# A helical minibinder on the sheet of a Bet v I domain

The target is a fungal Bet v I/Major latex protein domain-containing protein: MDSATRVQESRVFPHPINVVWNHVRPADFKFWTSAVKETQVEGGLPGEVGSQRKVTFKDGTVQRYQIVELSDLAYFITYEMIESNPPIKSSAALHTIKLRKITHDNSTLVEWESDYSSSGNETASVVEDSRLKKKEALQDLAKALGSK

The starting design is a 93-residue minibinder: DRRRRRELAKLLRRQHFRLYVMARRRLRDADDDDDDAAFYRRAARAARYAFDHDPDDPDAFFRLVRFLLRSRDPSLRRVARRLARDVRRVLRR

This is the structural model for those sequences.
């Protein structure tokens, strides 16, 4: 029986929420330049729930994601990895990126969480890999926004 | 056929996990005195039970969908309908 494991990383960006949302909402990970080579929109209109992304990583990994839920009012997008080559060690992976406005200085908190279904033997490596990738991607988002 | 049954089982397991996580996240975000907290707690328990015990049973899945359609959250209702449509598509084949 697999266990469900949650991984979360977050970071504050000194930019208005709509500016940050424009980079996150497409779920194409174009901001993640250290790891992502290209992304193709498949199976629907861009920004449509149910549409898919084929993400090709620089290391040769190819993954497909499906948008499961999207709210422009609440500033979150939920997507699932439905295919990976090479396969990842989890049997299910569901992700949400949620933004929150920090009204004091009009900055943005980005919360990126993932839920994995994996065997107990593989959980530690799934968690560590997820954390490292999220930290890298959040650093790349800062660069894409013109901040350090 | 066996290929279709395997495809359906894989899909149902994934759909149960999706619903569990989505319900659990809503429960975490609900206020303590929110009527919706009890709803999300029941939803998360039902989805987790189905994921653990009935992962390839379409009847369990559709019961969960019918429960979720009573949600006050229109986004959760839309997700439940889409996931049910995907399962129905496989069943028709």
């Amino acid at each position: 029986m697999d266990s469900a494991t949650r991984v979360q990383e977050s970071r504050v960006f000194p930019h208005p929420i709509n500016v940050v949302w424009n980079h996150v909402r497409p779920a194409d990970f174009k901001f993640w330049t250290s790891a992502v080579k290209e992304t193709q929109v498949e199976g629907g209109l861009p920004g449509e729930v149910g549409s898919q992304r084929k993400v090709t990583f620089k290391d040769g990994t190819v993954q497909r994601y499906q948008i499961v839920e999207l709210s422009d009012l609440a500033y979150f997008i939920t997507y699932e990895m439905i295919e990976s080559n090479p396969p990842i060690k989890s049997s299910a992976a569901l992700h949400t990126i949620k933004l929150r406005k920090i009204t004091h200085d009009n900055s943005t908190l980005v919360e990126w969480e993932s839920d994995y279904s994996s065997s107990g033997n593989e959980t530690a490596s799934v968690v560590e890999d997820s954390r490292l990738k999220k930290k890298e991607a959040l650093q790349d988002l800062a660069k894409a926004l013109g901040s350090k | 056929d066996r290929r279709r049954r395997r495809e359906l089982a894989k899909l149902l397991r994934r759909q149960h996990f999706r619903l569990y996580v989505m319900a659990r996240r809503r429960l975490r975000d609900a206020d303590d005195d929110d009527d919706d907290a009890a709803f999300y707690r029941r939803a998360a328990r039902a989805a987790r039970y189905a994921f653990d015990h009935d992962p390839d049973d379409p009847d369990a899945f559709f019961r969960l969908v019918r429960f979720l359609l009573r949600s006050r959250d229109p986004s959760l209702r839309r997700v439940a309908r889409r996931l049910a449509r995907d399962v129905r598509r496989v069943l028709r084949r």

The site lies mainly on the target's β-strands, where nonpolar Val68, Ile82, Ala92 and Leu94 sit among acidic Glu69, Glu80, Glu113 and Asp115. The binder lays its arginine-rich helix 1 across this surface, with helix 4 alongside. All structures and binding outcomes here are computed, and none is measured.

Each mutant is made from the template, the best design so far, and compared with it. Residues belong to the binder unless assigned to the target.

## 1. Positions 17 and 24

This mutant combines Phe17 to Tyr and Arg24 to Tyr in helix 1. Phe17 rests against target Ala92, Asp115, Tyr116 and Ser117, while Arg24 pairs with target Asp115 near target Arg6.

With both substitutions, predicted binding goes down, and the template stays. No reliable pose emerges. Burying a hydroxyl or losing a salt bridge could each be responsible.

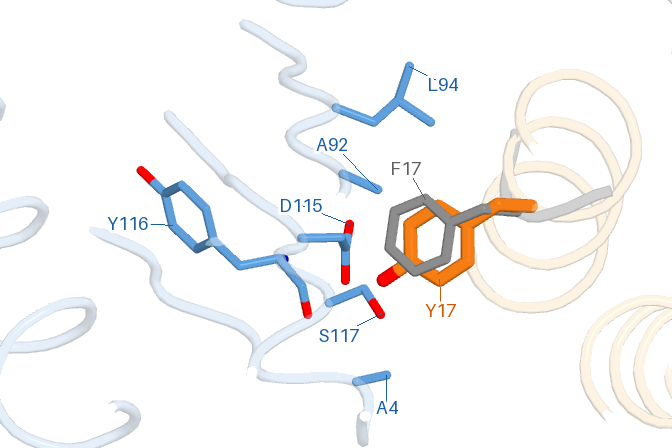
Phe17 to Tyr, with the old side chain gray, the new one orange, and target residues including Ala92, Asp115 and Tyr116 blue. Each close-up shows one of several predicted models, with close polar atoms joined by dashes; the discussion ignores those that don't recur across predictions.

## 2. Positions 48 and 53

Arg48 to Gln and His53 to Asn alter helix 2. Arg48 grazes target Ala4, and His53 has no lasting contact.

The calculations predict essentially unchanged binding, so neither is kept. Arg14 gains a hydrogen bond to the target's Met81 backbone, and Asp29 a salt bridge to target Arg100. Neither new residue engages the target, which may explain the tolerance.

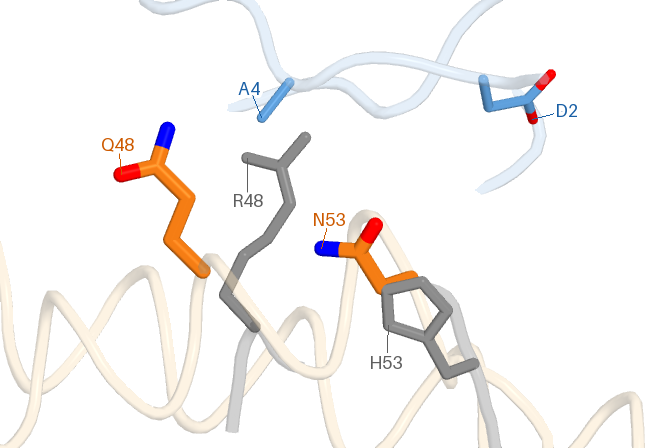
Arg48 to Gln and His53 to Asn, with target Asp2 and Ala4.

## 3. Positions 24 and 76

Arg24 to Leu replaces a partner of target Asp115, while Leu76 to Ile changes a noncontacting residue in helix 4.

In prediction this is a step backward, and it is dropped. The binder cannot be placed with confidence. Both mutants lacking Arg24 fare worse, suggesting that its charge matters, though neither isolates it.

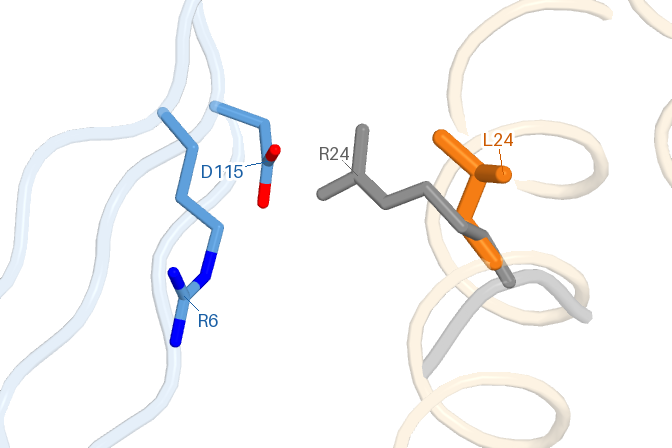
Arg24 to Leu, with target Arg6 and Asp115.

## 4. Positions 22 and 75

Met22 to Leu and Ser75 to Gln change two neighbours of target Glu69. Met22 leans on it from helix 1, and Ser75 hydrogen-bonds to it from helix 4.

Predicted binding stays about level, and the template stands. Leu22 only brushes the sheet, and Arg25 loses its packing against target Glu113. Gln75 lies against target Glu69 and bonds to the target's Leu70 backbone, perhaps trading one polar contact for another.

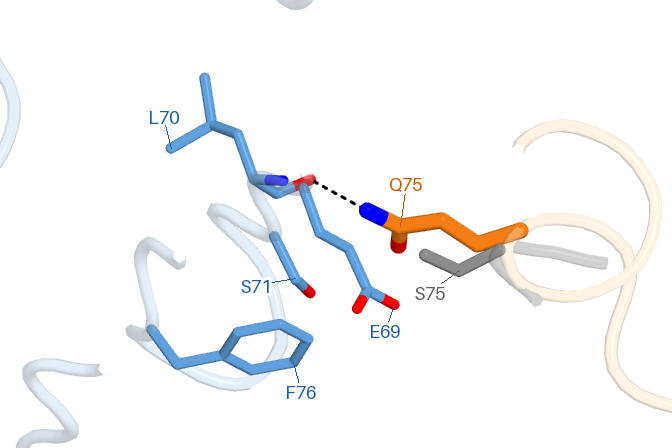
Ser75 to Gln, with target Glu69, Leu70, Ser71 and Phe76.

## 5. Positions 20 and 48

Tyr20 to Ala in helix 1 and Arg48 to Ala in helix 2 shorten two side chains that skim target Ala4.

The pair is predicted to strengthen binding and enters the template. Both alanines now meet target Met1, as do Phe17 and Phe51, and Phe17 also reaches target Ala93. Removing bulk probably makes room for the target's N-terminus, although the two contributions cannot be separated.

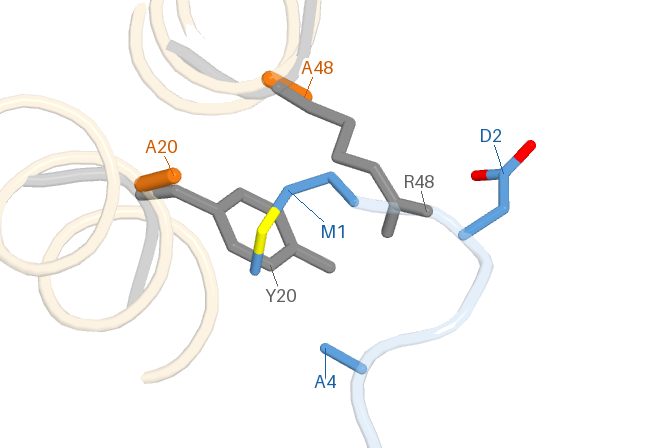
Tyr20 to Ala and Arg48 to Ala, with target Met1, Asp2 and Ala4.

## 6. Positions 40 and 52

Tyr40 to Phe and Asp52 to Asn both lie in helix 2. Tyr40 has no steady target contact, while Asp52 touches target Met1 and hydrogen-bonds to its backbone.

The modelled mutant looks like an improvement and becomes the template. Phe40 remains off the interface, and Asn52 touches target Met1 without the hydrogen bond. The contacts do not explain the gain, though removing a negative charge near target Asp2 might help.

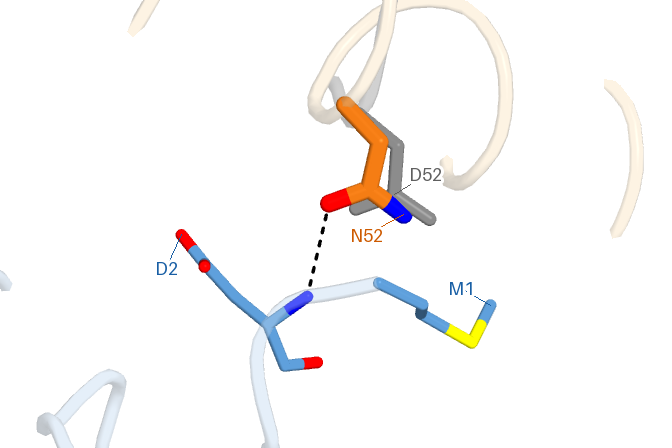
Asp52 to Asn, with target Met1 and Asp2.

## 7. Positions 25 and 51

Arg25 to Ala accompanies Phe51 to Leu. From helix 1, Arg25 forms salt bridges with target Glu113 and Asp115, and hydrogen bonds with the target's Thr96 and Leu94 backbone. Phe51, in helix 2, grazes target Ser117.

Expected binding falls, and the template is retained. Neither new residue holds a contact, and Phe17 and Met22 each lose one. The loss of arginine's polar network is the likelier cause.

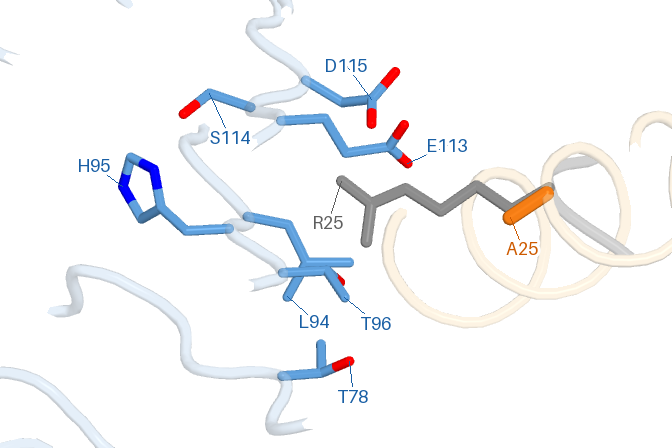
Arg25 to Ala, with target residues including Leu94, Thr96, Glu113 and Asp115.

## 8. Positions 20 and 52

Ala20 to Tyr and Asn52 to Asp restore two starting residues. In this template Ala20 has no steady contact, and Asn52 touches target Met1.

The calculations predict much weaker binding, so both are discarded. Yet Tyr20 lies against target Met1, and Asp52 bonds to its backbone. The contacts leave the loss unexplained; bulk or negative charge beside the target's N-terminus may be costly.

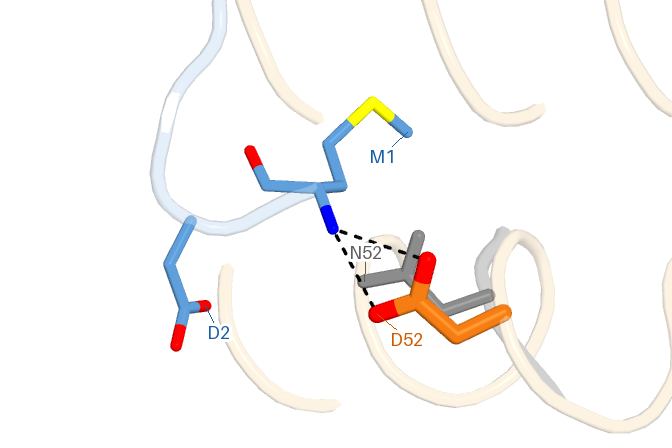
Asn52 to Asp, with target Met1 and Asp2.

## 9. Positions 17 and 25

Phe17 to Glu replaces the ring covering target Ala92, Ala93 and Asp115 through Ser117. Arg25 to Tyr replaces a partner of target Glu113 and Asp115.

This looks like a large step backward in prediction, and the template stays. The pose shifts: Glu17 hydrogen-bonds to target Ser91, Tyr25 bonds to target Glu69 and Thr78, and Arg14 leaves target Glu80 and Ile82. The new bonds probably cannot repay the lost packing and salt bridges.

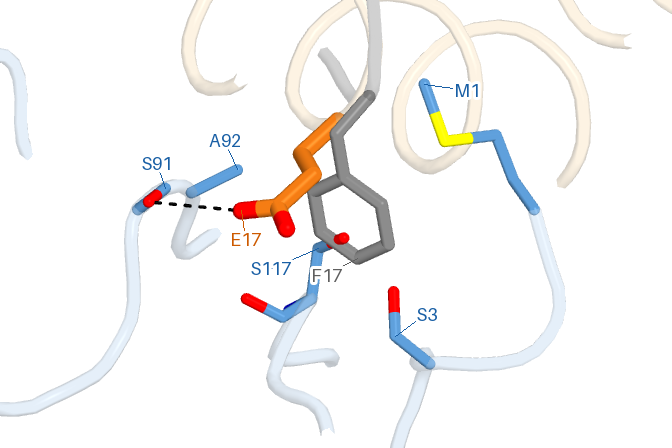
Phe17 to Glu, with the old binder overlaid on the new pose near target Ser91, Ala92 and Ser117.

## 10. Positions 51 and 79

Phe51 to Leu joins Val79 to Phe. Phe51 lightly touches target Ser117, and Val79, in helix 4, sits against target Glu69.

With these substitutions, predicted binding drops sharply, and neither is kept. No dependable pose is found. A ring at position 79 may crowd the sheet, but Leu51 could also contribute.

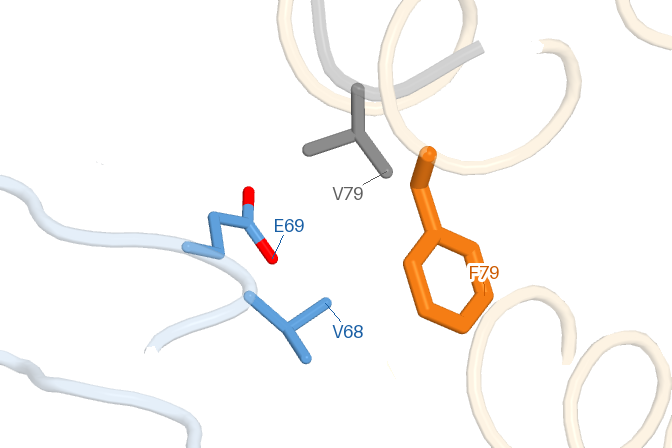
Val79 to Phe, with target Val68 and Glu69.

## 11. Positions 18 and 51

Arg18 to Phe comes with Phe51 to Val. Arg18, in helix 1, hydrogen-bonds to target Gln66, rests on target Val68 and pairs with target Glu80. Phe51 skims target Ser117.

Binding is predicted to weaken greatly, so the template stands. Phe18 contacts target Glu80, Ala92 and Leu94, Val51 has no steady partner, and Arg14 loses packing. A ring cannot replace arginine's polar bonds, which plausibly accounts for much of the loss.

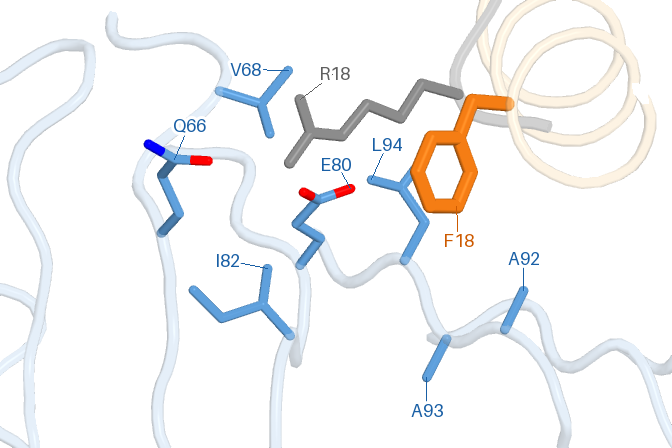
Arg18 to Phe, with target residues including Gln66, Val68, Glu80 and Leu94.

## 12. Positions 3 and 83

Arg3 to Glu in helix 1 and Leu83 to Gln in helix 4 change residues with no lasting target contact.

The computed result is an improvement, and both pass into the template. Neither new residue engages the target, though Arg18 gains contact with target Leu94. The effect is presumably indirect, and its cause is unclear.

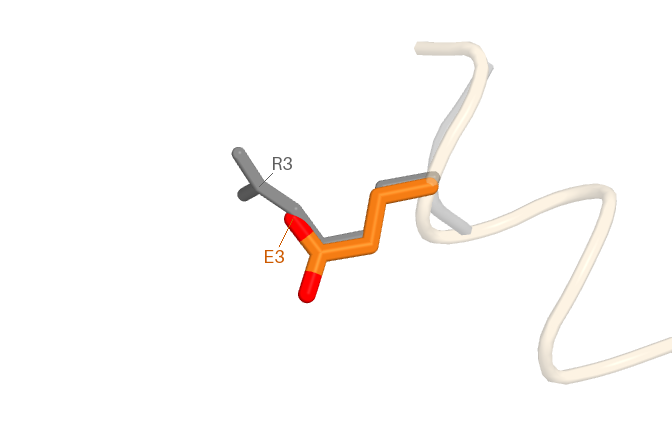
Arg3 to Glu, with the old binder overlaid on the new pose and no target residue near enough to draw.

## 13. Positions 22 and 75

Met22 to Leu is paired with Ser75 to Ile. Met22 lies against target Val68 and Glu69, and Ser75 hydrogen-bonds to the latter.

Predicted binding goes down steeply, and the mutant is set aside. Leu22 meets target Leu94, while Ile75 touches target Glu69 without bonding. Arg26 loses its salt bridge to that acid, although Arg78 gains one. Since Leu22 is tolerated alongside Gln75, lost polarity at position 75 is the likelier cause.

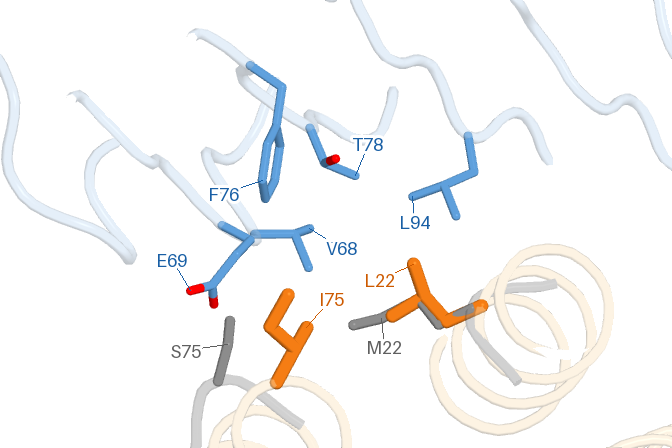
Met22 to Leu and Ser75 to Ile, with target residues including Val68, Glu69 and Leu94.

## 14. Positions 22 and 35

Met22 to Leu, beside target Val68 and Glu69, now accompanies Asp35 to Glu at a noncontacting loop position.

The calculations leave binding about the same, and the template stays. Leu22 again turns to target Leu94, and Ala48 loses touch with target Met1. One nonpolar contact seems to replace another at position 22, further implicating Ile75 in the previous mutant.

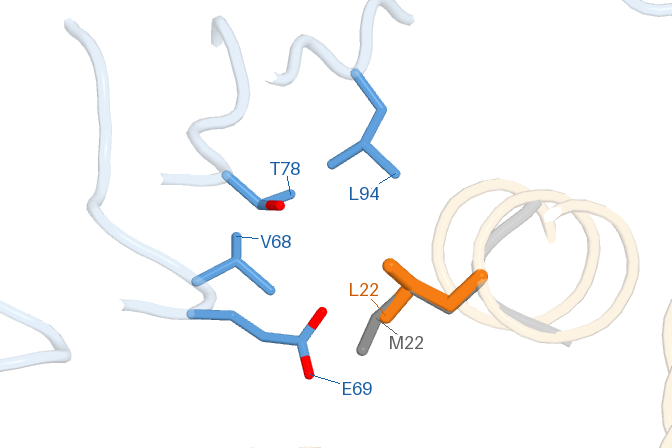
Met22 to Leu, with target Val68, Glu69, Thr78 and Leu94.

## 15. Positions 22 and 82

Met22 to His changes the residue against target Val68 and Glu69. Arg82 to Ile, in helix 4, changes one resting on target Val49.

The prediction is a major setback, and neither is carried forward. No trustworthy pose results. Histidine may be too polar here, or isoleucine too short to reach the target's loop.

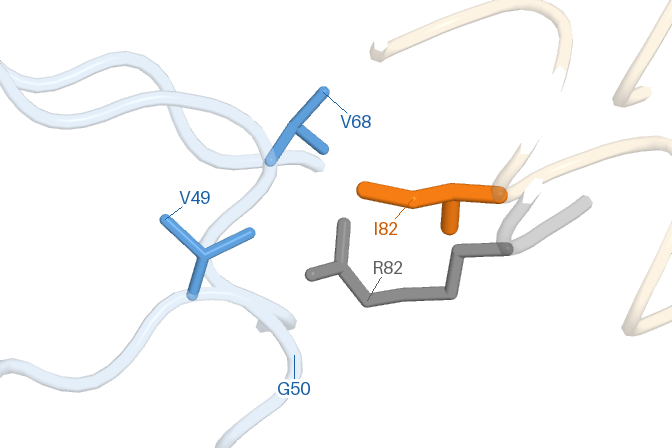
Arg82 to Ile, with target Val49, Gly50 and Val68.

## 16. Positions 2 and 22

Arg2 to Glu reverses a noncontacting charge in helix 1, while Met22 to Leu alters the neighbour of target Val68 and Glu69.

With both in place, predicted binding holds about steady, and the template remains. Leu22 meets target Leu94. Glu2 makes no lasting contact, which probably explains why the reversal is tolerated.

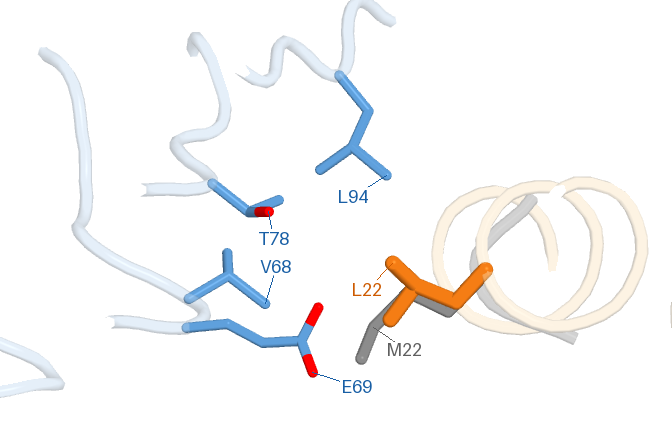
Met22 to Leu, beside target Val68, Glu69, Thr78 and Leu94.

## 17. Positions 15 and 22

Gln15 to Tyr, at a noncontacting helix 1 position, accompanies Met22 to Leu, next to target Val68 and Glu69.

Binding is predicted to change little, and neither is adopted. Tyr15 finds no partner, and Leu22 rests on target Leu94. Phe17, Ala20 and Ala48 all lose target Met1, suggesting that these contacts are loosely held.

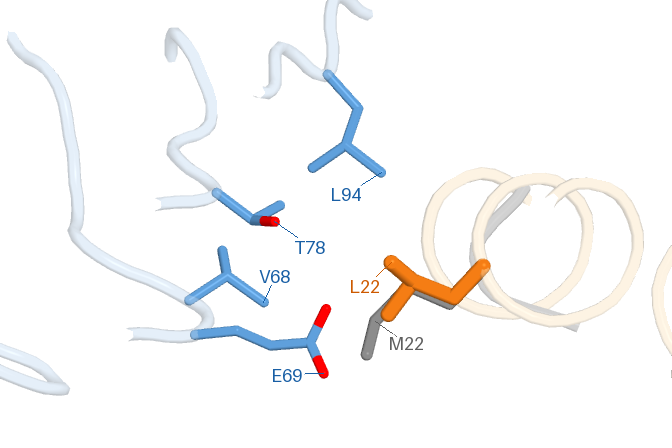
Met22 to Leu, among target Val68, Glu69, Thr78 and Leu94.

## What the target wants

The best design is mutant 12, predicted to bind far better than the start: DRERRRELAKLLRRQHFRLAVMARRRLRDADDDDDDAAFFRRAARAAAYAFNHDPDDPDAFFRLVRFLLRSRDPSLRRVARRQARDVRRVLRR

It carries Arg3 to Glu, Tyr20 to Ala, Tyr40 to Phe, Arg48 to Ala, Asp52 to Asn and Leu83 to Gln, and its interface is modelled with confidence.

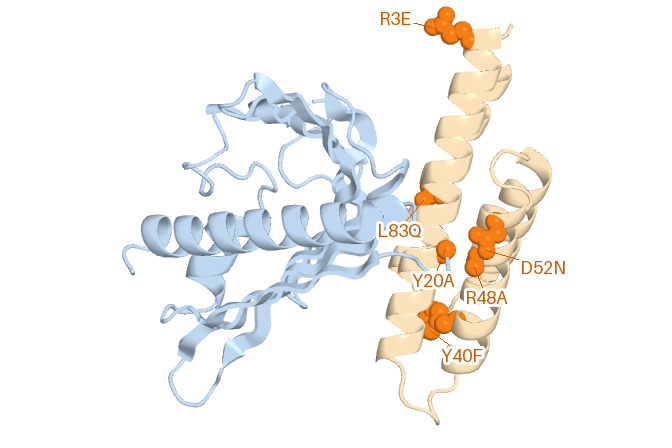
The final complex, with the target pale blue, the binder pale orange and side chains that differ from the start as orange spheres.

The predictions favor a helix that meets the target's acids with arginines: Arg14 and Arg18 for target Glu80, Arg26 for target Glu69, Arg25 and Arg28 for target Glu113, and Arg25 again for target Asp115. Between them, Phe17 and Val21 cover the patch around target Ala92 and Leu94, and position 22 accepts Met or Leu. On helix 4, they favor a hydrogen-bonding residue at 75, compact Val79 and long Arg82.

The predicted gains come from the rim and beyond, including small residues at 20 and 48 and neutral Asn52 near the target's N-terminus. Because substitutions come in pairs, individual preferences remain inferences. On that footing, the predictions favor keeping Phe17 and Phe51, and avoiding the loss of Arg18, Arg24 or Arg25, bulk at 20 or 79, an acid at 52, and a nonpolar side chain at 75.